The binder covered a surface of a cyclic nucleotide-binding domain-containing protein formed by several strands, a glycine-containing loop and a neighboring helix. It was an 84-residue helical minibinder. All structures and binding effects described here came from computation, not measurement.

Target sequence: MFKEYKTNDLITIKLSNGEELLCKFLSTNEGYVEVEKGLVLMQGPQGIALGTFFSTANPEKAIKIASNNITAIAEINPKLKDQYNNVFSKIKTTAKPNIIV

Starting design, the first working design: QHWRDYDVRRVIRLIRRFAREEGLPVKEENLSERAVRGMIRFVFDLYRRQGAPPPSSEELGRYIARGLNNPLFEIMYERYAAAQ

The two are predicted to dock like this:
Amino acid sequence: MFKEYKTNDLITIKLSNGEELLCKFLSTNEGYVEVEKGLVLMQGPQGIALGTFFSTANPEKAIKIASNNITAIAEINPKLKDQYNNVFSKIKTTAKPNIIV
Amino acid sequence: QHWRDYDVRRVIRLIRRFAREEGLPVKEENLSERAVRGMIRFVFDLYRRQGAPPPSSEELGRYIARGLNNPLFEIMYERYAAAQ
Repeated sequence: MFKEYKTNDLITIKLSNGEELLCKFLSTNEGYVEVEKGLVLMQGPQGIALGTFFSTANPEKAIKIASNNITAIAEINPKLKDQYNNVFSKIKTTAKPNIIV
Repeated sequence: QHWRDYDVRRVIRLIRRFAREEGLPVKEENLSERAVRGMIRFVFDLYRRQGAPPPSSEELGRYIARGLNNPLFEIMYERYAAAQ
């Protein structure tokens, strides 16, 4: 089911709870799929947006998604590629880890 | 409240107002009464599926103004409209 994807492909996953996850594919393993940089489709007070999928997870690490919780996997809609990448672009990064005086 | 009860022309004026306030571009070809009525129905159904109270005309105007500049909204609306 998942062998068609390569590491770093931008994909979307329909989860068993109905959430739609956008992420980078890393690998397929027994019982789970590894992904990173997951964003989930959200309806908020300001409209339809992308939010953090797993806010309490380490953002520097991959996330394992149990295969039995995956309803469908597909390539990301091409019209969403720029919006997805802009979440992680330099324009979003305002912090500089400055030190000191 | 039913999606047919909204004043489409008022919602169009609100879309223009909120887009201006937020510095968002507006293409007038997207603001025909037929197009906006379709988007009102779409947003109304989104609120209903989420269990939220029906949106006000102001909420519709803001939602659609932002949506016309948001690829997520455009994709979801295109699929919704095609399923009619």

On the target, L41 and I48 in the strands and L80 in the helix offered nonpolar surface. They were bordered by polar Q43, K79 and Q83 and by the loop from G44 to G47. All mutations below were in the binder.

## Variant 1: L72F

L72F, when compared with the working design, produced looser predicted binding. The helix 4 leucine had packed against target L41, I48, A49, L50, L80 and Q83. With phenylalanine, no reliable complex was obtained, possibly because a rigid ring fitted poorly among these residues.

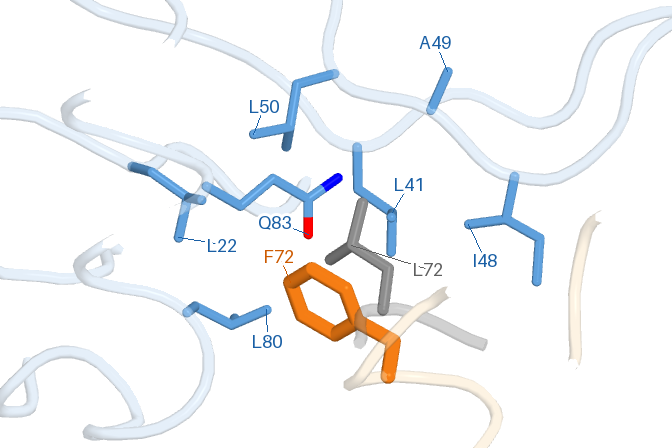
L72F laid onto the earlier design's pose near target L41, I48, L50 and L80, with the old side chain gray, the new one orange and target residues blue. Only one of the repeated predictions is pictured each time, with dashes for its possible hydrogen bonds; some don't hold up in repeat predictions, and the text doesn't count them.

## Variant 2: I75A

I75A appeared unfavorable to predicted binding. The isoleucine, also in helix 4, had rested against target N77, K79 and L80, and the variant could not be docked with confidence. A methyl group may have covered too little of this surface.

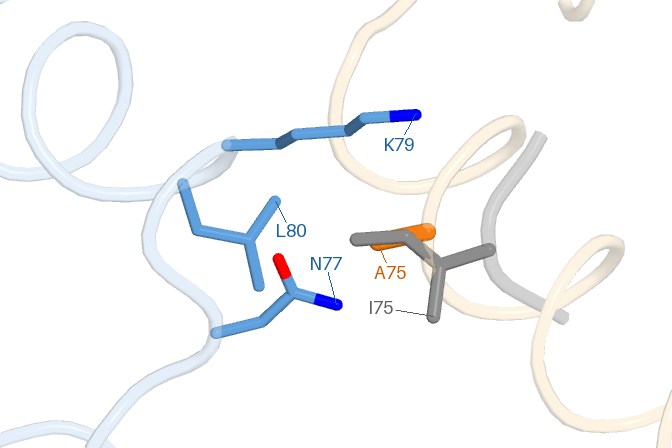
I75A with target N77, K79 and L80.

## Variant 3: L72Y

L72Y yielded a looser binder of the target in the model. No dependable binding mode replaced the leucine's packing around target L41, I48 and L80. Tyrosine resembled phenylalanine in this respect, suggesting that the shared ring was the difficulty.

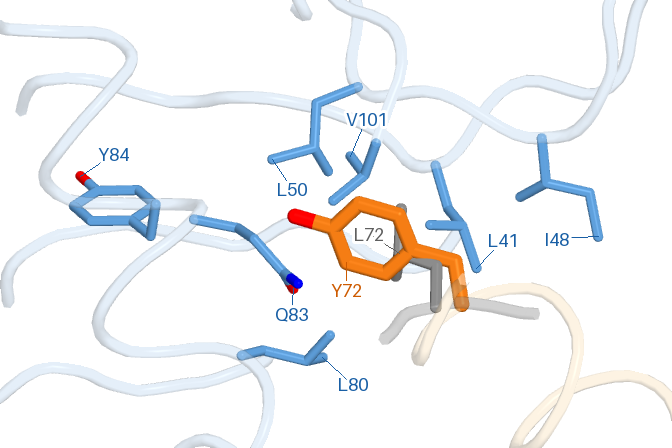
L72Y with target L41, I48, L50, L80 and Q83.

## Variant 4: L46R, Y63R, L72F

According to the prediction, the L46R/Y63R/L72F variant bound worse than the working design. Binder L46, in helix 2, had grazed target Q43 and I48, while Y63, in helix 3, had hydrogen-bonded to Q43 and packed against G47 and I48. The variant's placement was uncertain. Because L72F was already unfavorable alone, the arginines could not be judged.

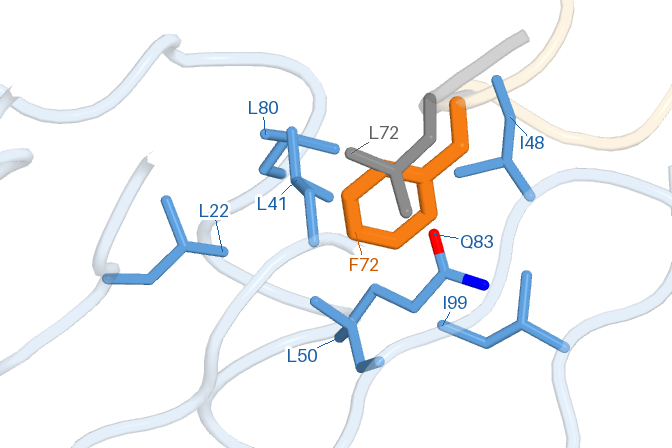
L72F with target L22, L41, I48, L50 and L80.

## Variant 5: M39A, Y63I, I75V

Per the model, M39A, Y63I and I75V together probably impaired recognition of the target. Binder M39, in helix 2, had made no consistent contact. Isoleucine at 63 could not supply the hydrogen bond to target Q43, and valine shortened the side chain facing L80. No convincing complex emerged, and the effects could not be separated.

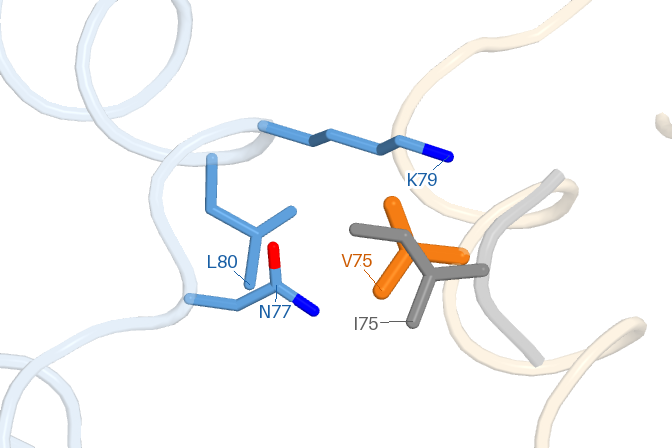
I75V with target N77, K79 and L80.

## Variant 6: Q50S

Carrying Q50S, the binder formed a much stronger predicted interaction and became the working design. The helix 2 glutamine had only brushed target Q43, and serine lightly touched Q43, G44 and P45. Elsewhere, binder F42 gained packing against target I48, and binder L46 against G44 and I48. The gain may therefore have come from helix 2 settling against the target in this background, more than from serine's own contacts.

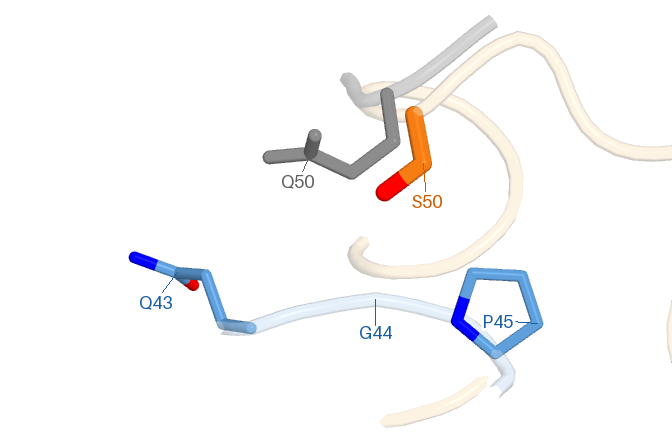
Q50S with target Q43, G44 and P45.

## Variant 7: L72F

L72F, in the new working design, produced far looser predicted binding. Leucine had still packed among target L41, I48, L50 and L80, and its replacement again left no reliable complex. The added helix 2 contacts evidently did not compensate for the ring.

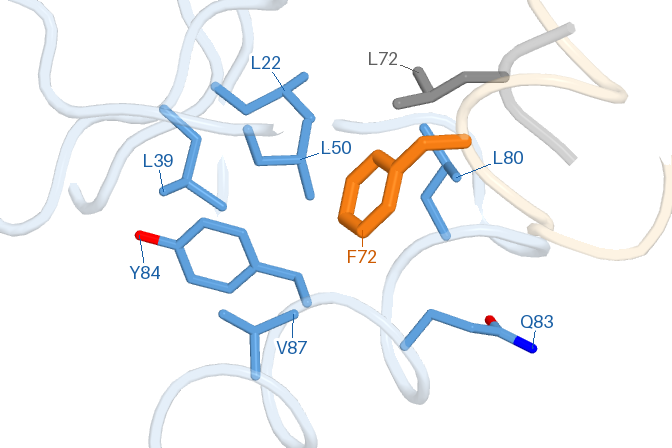
L72F with target L22, L50, L80 and Q83.

## Variant 8: Y63R

Y63R appeared highly unfavorable to modelled binding. The tyrosine had by now hydrogen-bonded to the backbone of target G44 and lain against P45, G47 and I48. The arginine variant could not be placed confidently. A flexible, charged chain was probably a poor substitute for a flat ring on this uncharged loop.

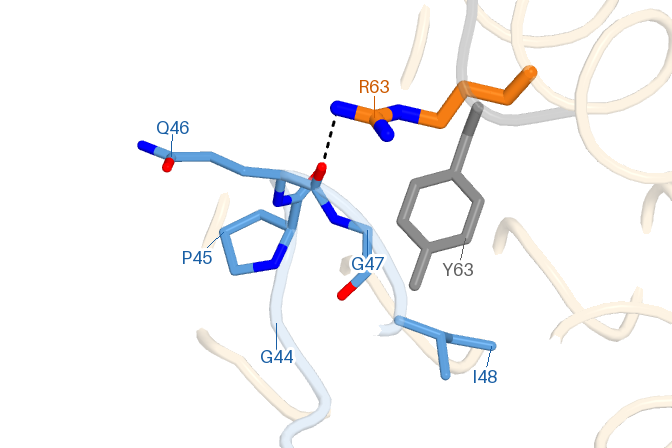
Y63R with target G44, P45, G47 and I48.

## Variant 9: L46I, R49I, A52S

L46I, R49I and A52S, applied together, yielded a much looser predicted binder. Position 46 kept its packing on target G44 but lost Q43 and I48, position 49 lost a slight contact with Q43, and loop position 52 barely reached P45, against which alanine had packed. Helix 4 traded contacts, gaining a salt bridge from binder R79 to target E20. A weaker hold on the target loop was a plausible cause, but no single mutation could be blamed.

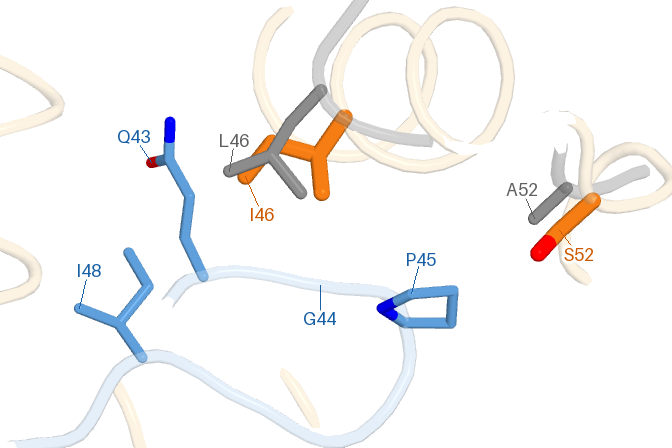
L46I and A52S with target Q43, G44, P45 and I48.

## Variant 10: N30D, L72G, M76L

According to the prediction, the N30D/L72G/M76L variant bound better, and it became the working design. Binder loop position 30 had no stable target contact before or after. Glycine only skimmed the patch that L72 had occupied, while L76 retained methionine's packing on target L41, Q43 and I48. Binder P71 and E74 engaged target K79, the latter through a salt bridge, as I75 released it, and binder L46 exchanged target I48 for P45. Removing the side chain at 72 may have let helix 4 reseat, although no mutation was isolated.

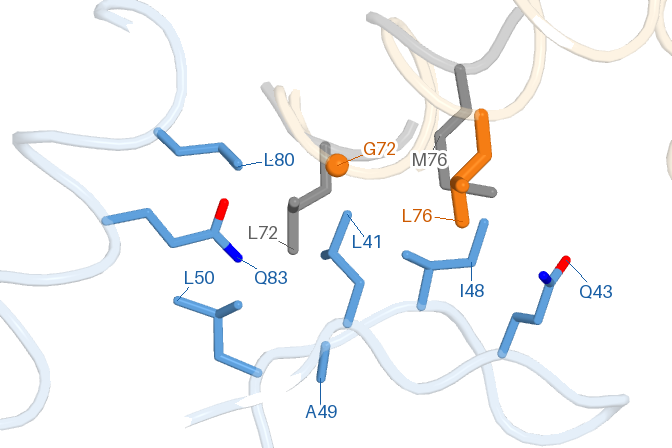
L72G and M76L with target L41, Q43, I48, L80 and Q83.

## Variant 11: L46I

Per the model, L46I probably enhanced recognition of the target, and it was carried forward. Isoleucine kept leucine's packing on target Q43 and G44 but lost P45, so the contacts did not explain the gain. The loss in variant 9 may thus have reflected the accompanying mutations or the earlier background.

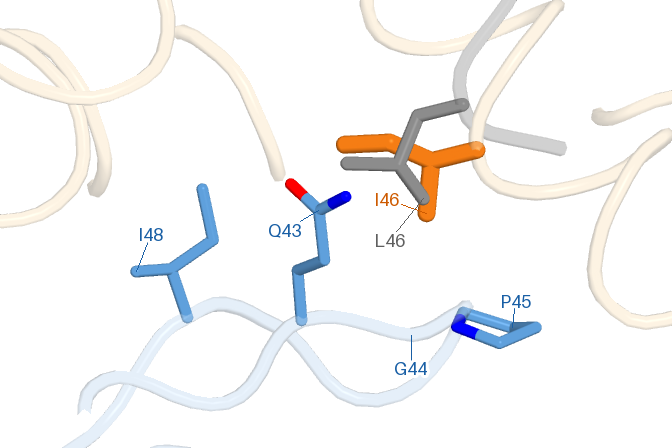
L46I with target Q43, G44, P45 and I48.

## Variant 12: P71Y

Carrying P71Y, the binder formed a weaker predicted interaction than the working design. Both residues packed against target K79, but binder F42 and Y63 lost target I48, and binder N70 lost its hydrogen bond to Q83. Proline, which suits the start of a helix, may have held helix 4 and the preceding loop in position.

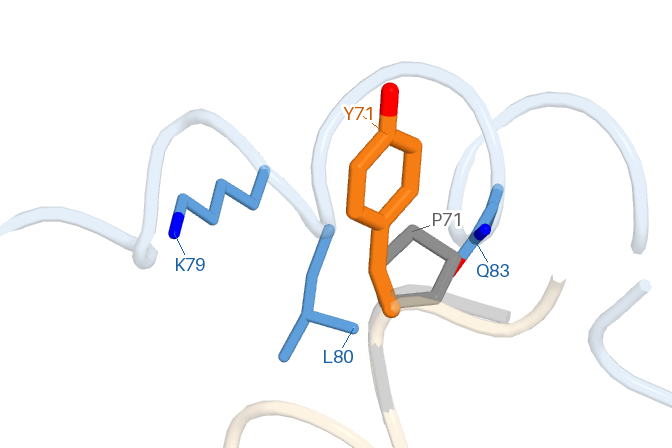
P71Y with target K79, L80 and Q83.

## Variant 13: G72F

G72F, when compared with the working design, produced far looser computed binding. The glycine backbone had hydrogen-bonded to target Q83. Phenylalanine instead packed against L22, L41, L50, L80 and Q83, while the binder lost N70's bond to Q83, E74's packing on target K79 and R79's salt bridge to E20. The ring seemed to gain nonpolar contact at the cost of displacing its neighbors.

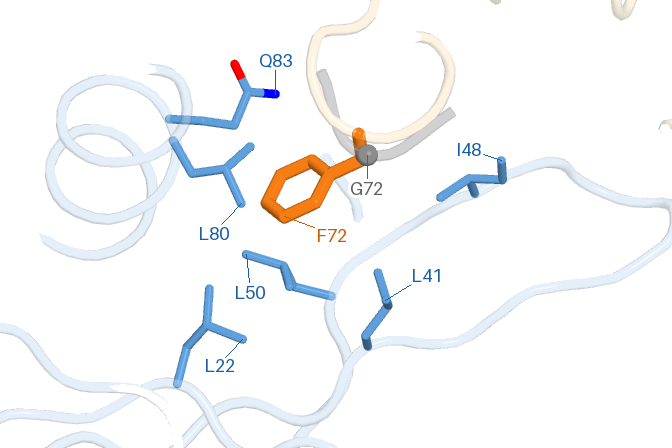
G72F with target L22, L41, L50, L80 and Q83.

## Variant 14: E74W

E74W appeared inconsequential for predicted binding and was not retained. The helix 4 glutamate had packed against target K79 and formed a salt bridge with it, whereas tryptophan made no lasting contact. The ion pair probably contributed little, as is common for those exposed to water.

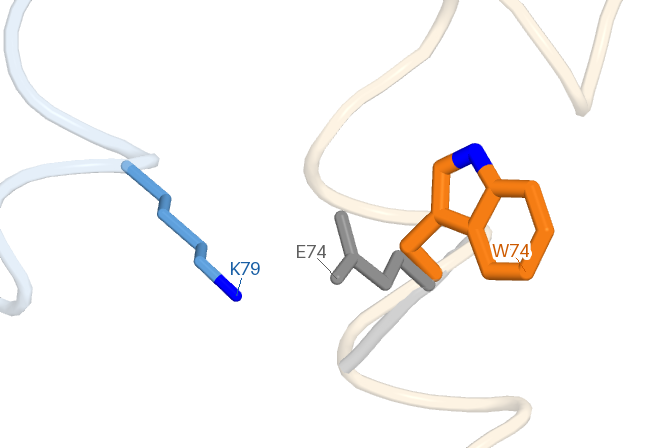
E74W with target K79.

## Variant 15: S50F

S50F yielded a binder about equivalent to the working design in the model, so serine stayed. Phenylalanine extended serine's packing on target P45 to Q43 and G44. Binder R49 gained a hydrogen bond to Q43, while E74 lost packing on target K79. Position 50 apparently had room for a ring but drew no net benefit from it.

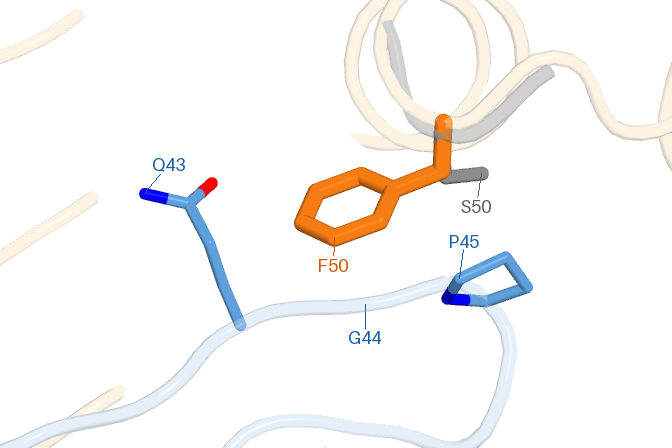
S50F with target Q43, G44 and P45.

## Variant 16: P71Q, G72E, I75Y

According to the prediction, the P71Q/G72E/I75Y variant bound far worse than the working design. Binder Q71 left target K79 to hydrogen-bond with Q83, while the bonds to Q83 from positions 70 and 72 disappeared. Binder E72 packed against target L41 and Q83, and Y75 added L41 and N77 to the contact with L80. Binder E78 replaced E74 as the partner of target K79. Crowding, a charge beside nonpolar L41 or the missing proline could each have contributed.

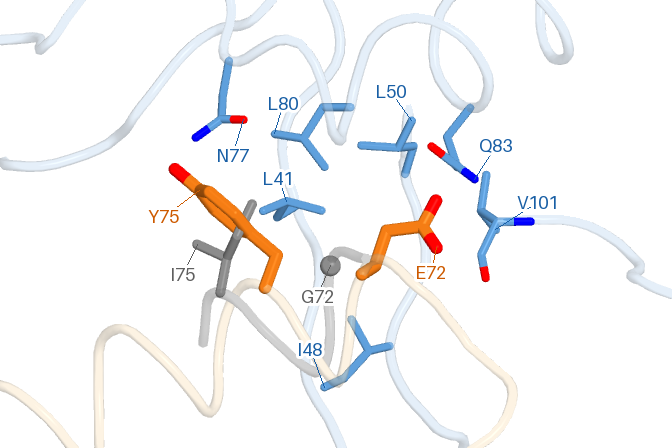
G72E and I75Y with target L41, N77, L80 and Q83.

## Variant 17: S50Y, E74Q, R79K

Per the model, S50Y, E74Q and R79K together probably impaired recognition. Tyrosine added target G44 to the contact with P45, binder R49 bonded to Q43, and Q74 lost contact with target K79. The binder's new lysine kept the salt bridge to target E20 but lay near the like charge of target K14. Since positions 50 and 74 had tolerated other substitutions, this repulsion was a plausible cause, though R79K was not tested alone.

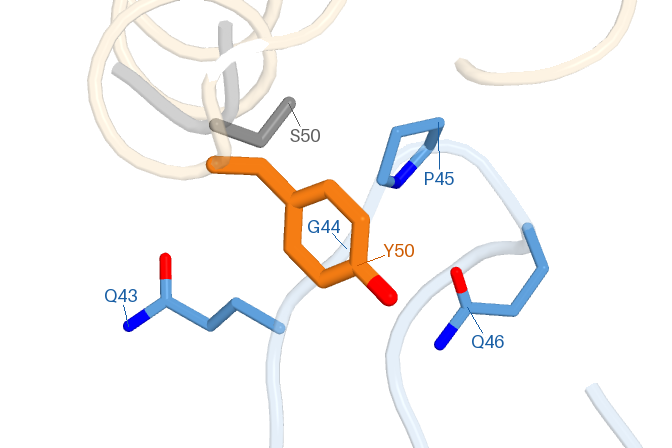
S50Y with target Q43, G44 and P45.

## Variant 18: Y47M

Carrying Y47M, the binder formed a much weaker predicted interaction than the working design. The helix 2 tyrosine had packed against target P45 and hydrogen-bonded to its backbone, and without it no trustworthy binding mode was found. Methionine offered neither a hydroxyl nor an aromatic face for the proline, and either loss could have mattered.

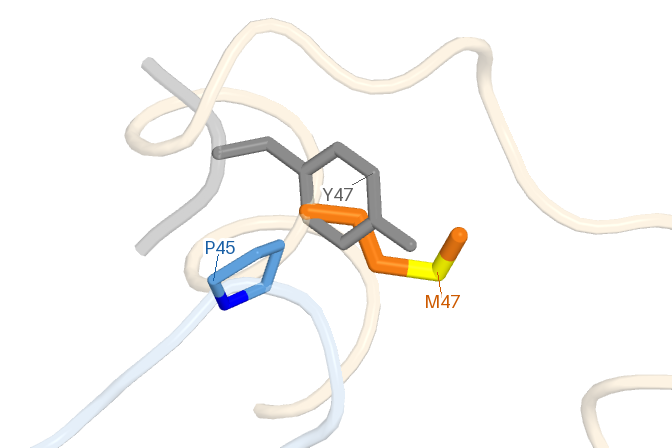
Y47M with target P45.

## Variant 19: S50Q

S50Q, when compared with the working design, produced roughly equivalent predicted binding and was not adopted. Serine had packed on target P45, whereas the restored glutamine packed on G44 and P45 and hydrogen-bonded to the backbone of Q43. The large benefit of serine in variant 6 therefore seemed to depend on the earlier background.

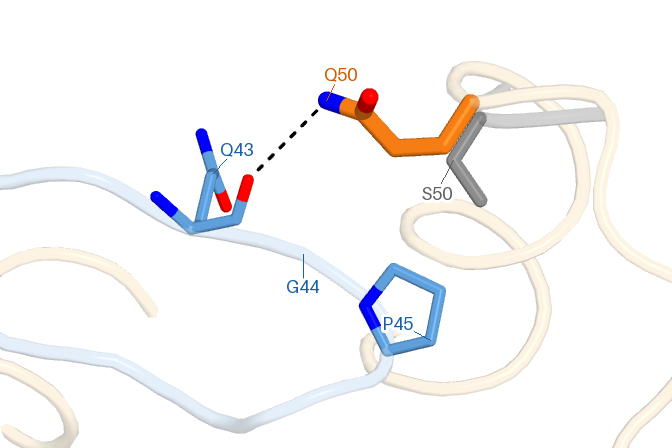
S50Q with target Q43, G44 and P45.

## Final design and target preferences

The best design was variant 11, carrying N30D, L46I, Q50S, L72G and M76L. Its interface was modelled with confidence, and its predicted binding was far better than that of the starting design.

Final sequence: QHWRDYDVRRVIRLIRRFAREEGLPVKEEDLSERAVRGMIRFVFDIYRRSGAPPPSSEELGRYIARGLNNPGFEILYERYAAAQ

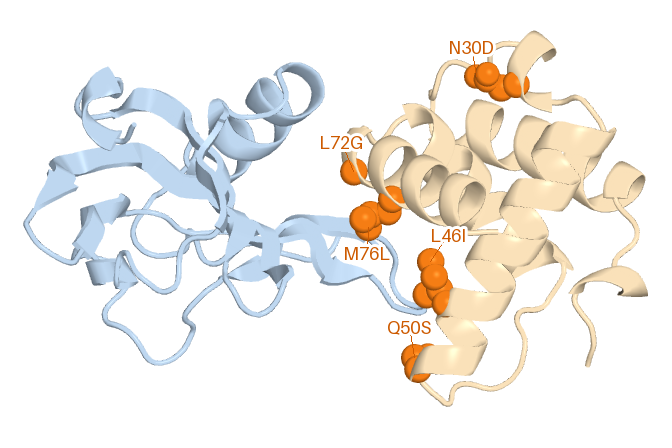
The final complex, with the target pale blue, the binder pale orange and side chains that differ from the start as orange spheres.

At the target's G44–G47 loop, the predictions favored tyrosines at binder positions 47 and 63, each combining ring packing with a hydrogen bond to the target backbone, and isoleucine at 46. Target L41, I48 and L80 were covered by nonpolar side chains from binder F42, F73, I75 and L76. Near target Q83, the favored arrangement was binder N70 as a hydrogen-bond partner, proline at 71 and glycine at 72, although glycine's advantage over leucine was seen only in combination. Binder R79 paired with target E20, while positions 50 and 74 were permissive in the final background.

The predictions disfavored aromatic residues at 72 most consistently, along with methionine at 47, arginine at 63, tyrosine at 71 and, in the starting design, alanine at 75. Overall, they favored preserving both tyrosines and the polar bonds to target Q83 over adding bulk to the nonpolar patch.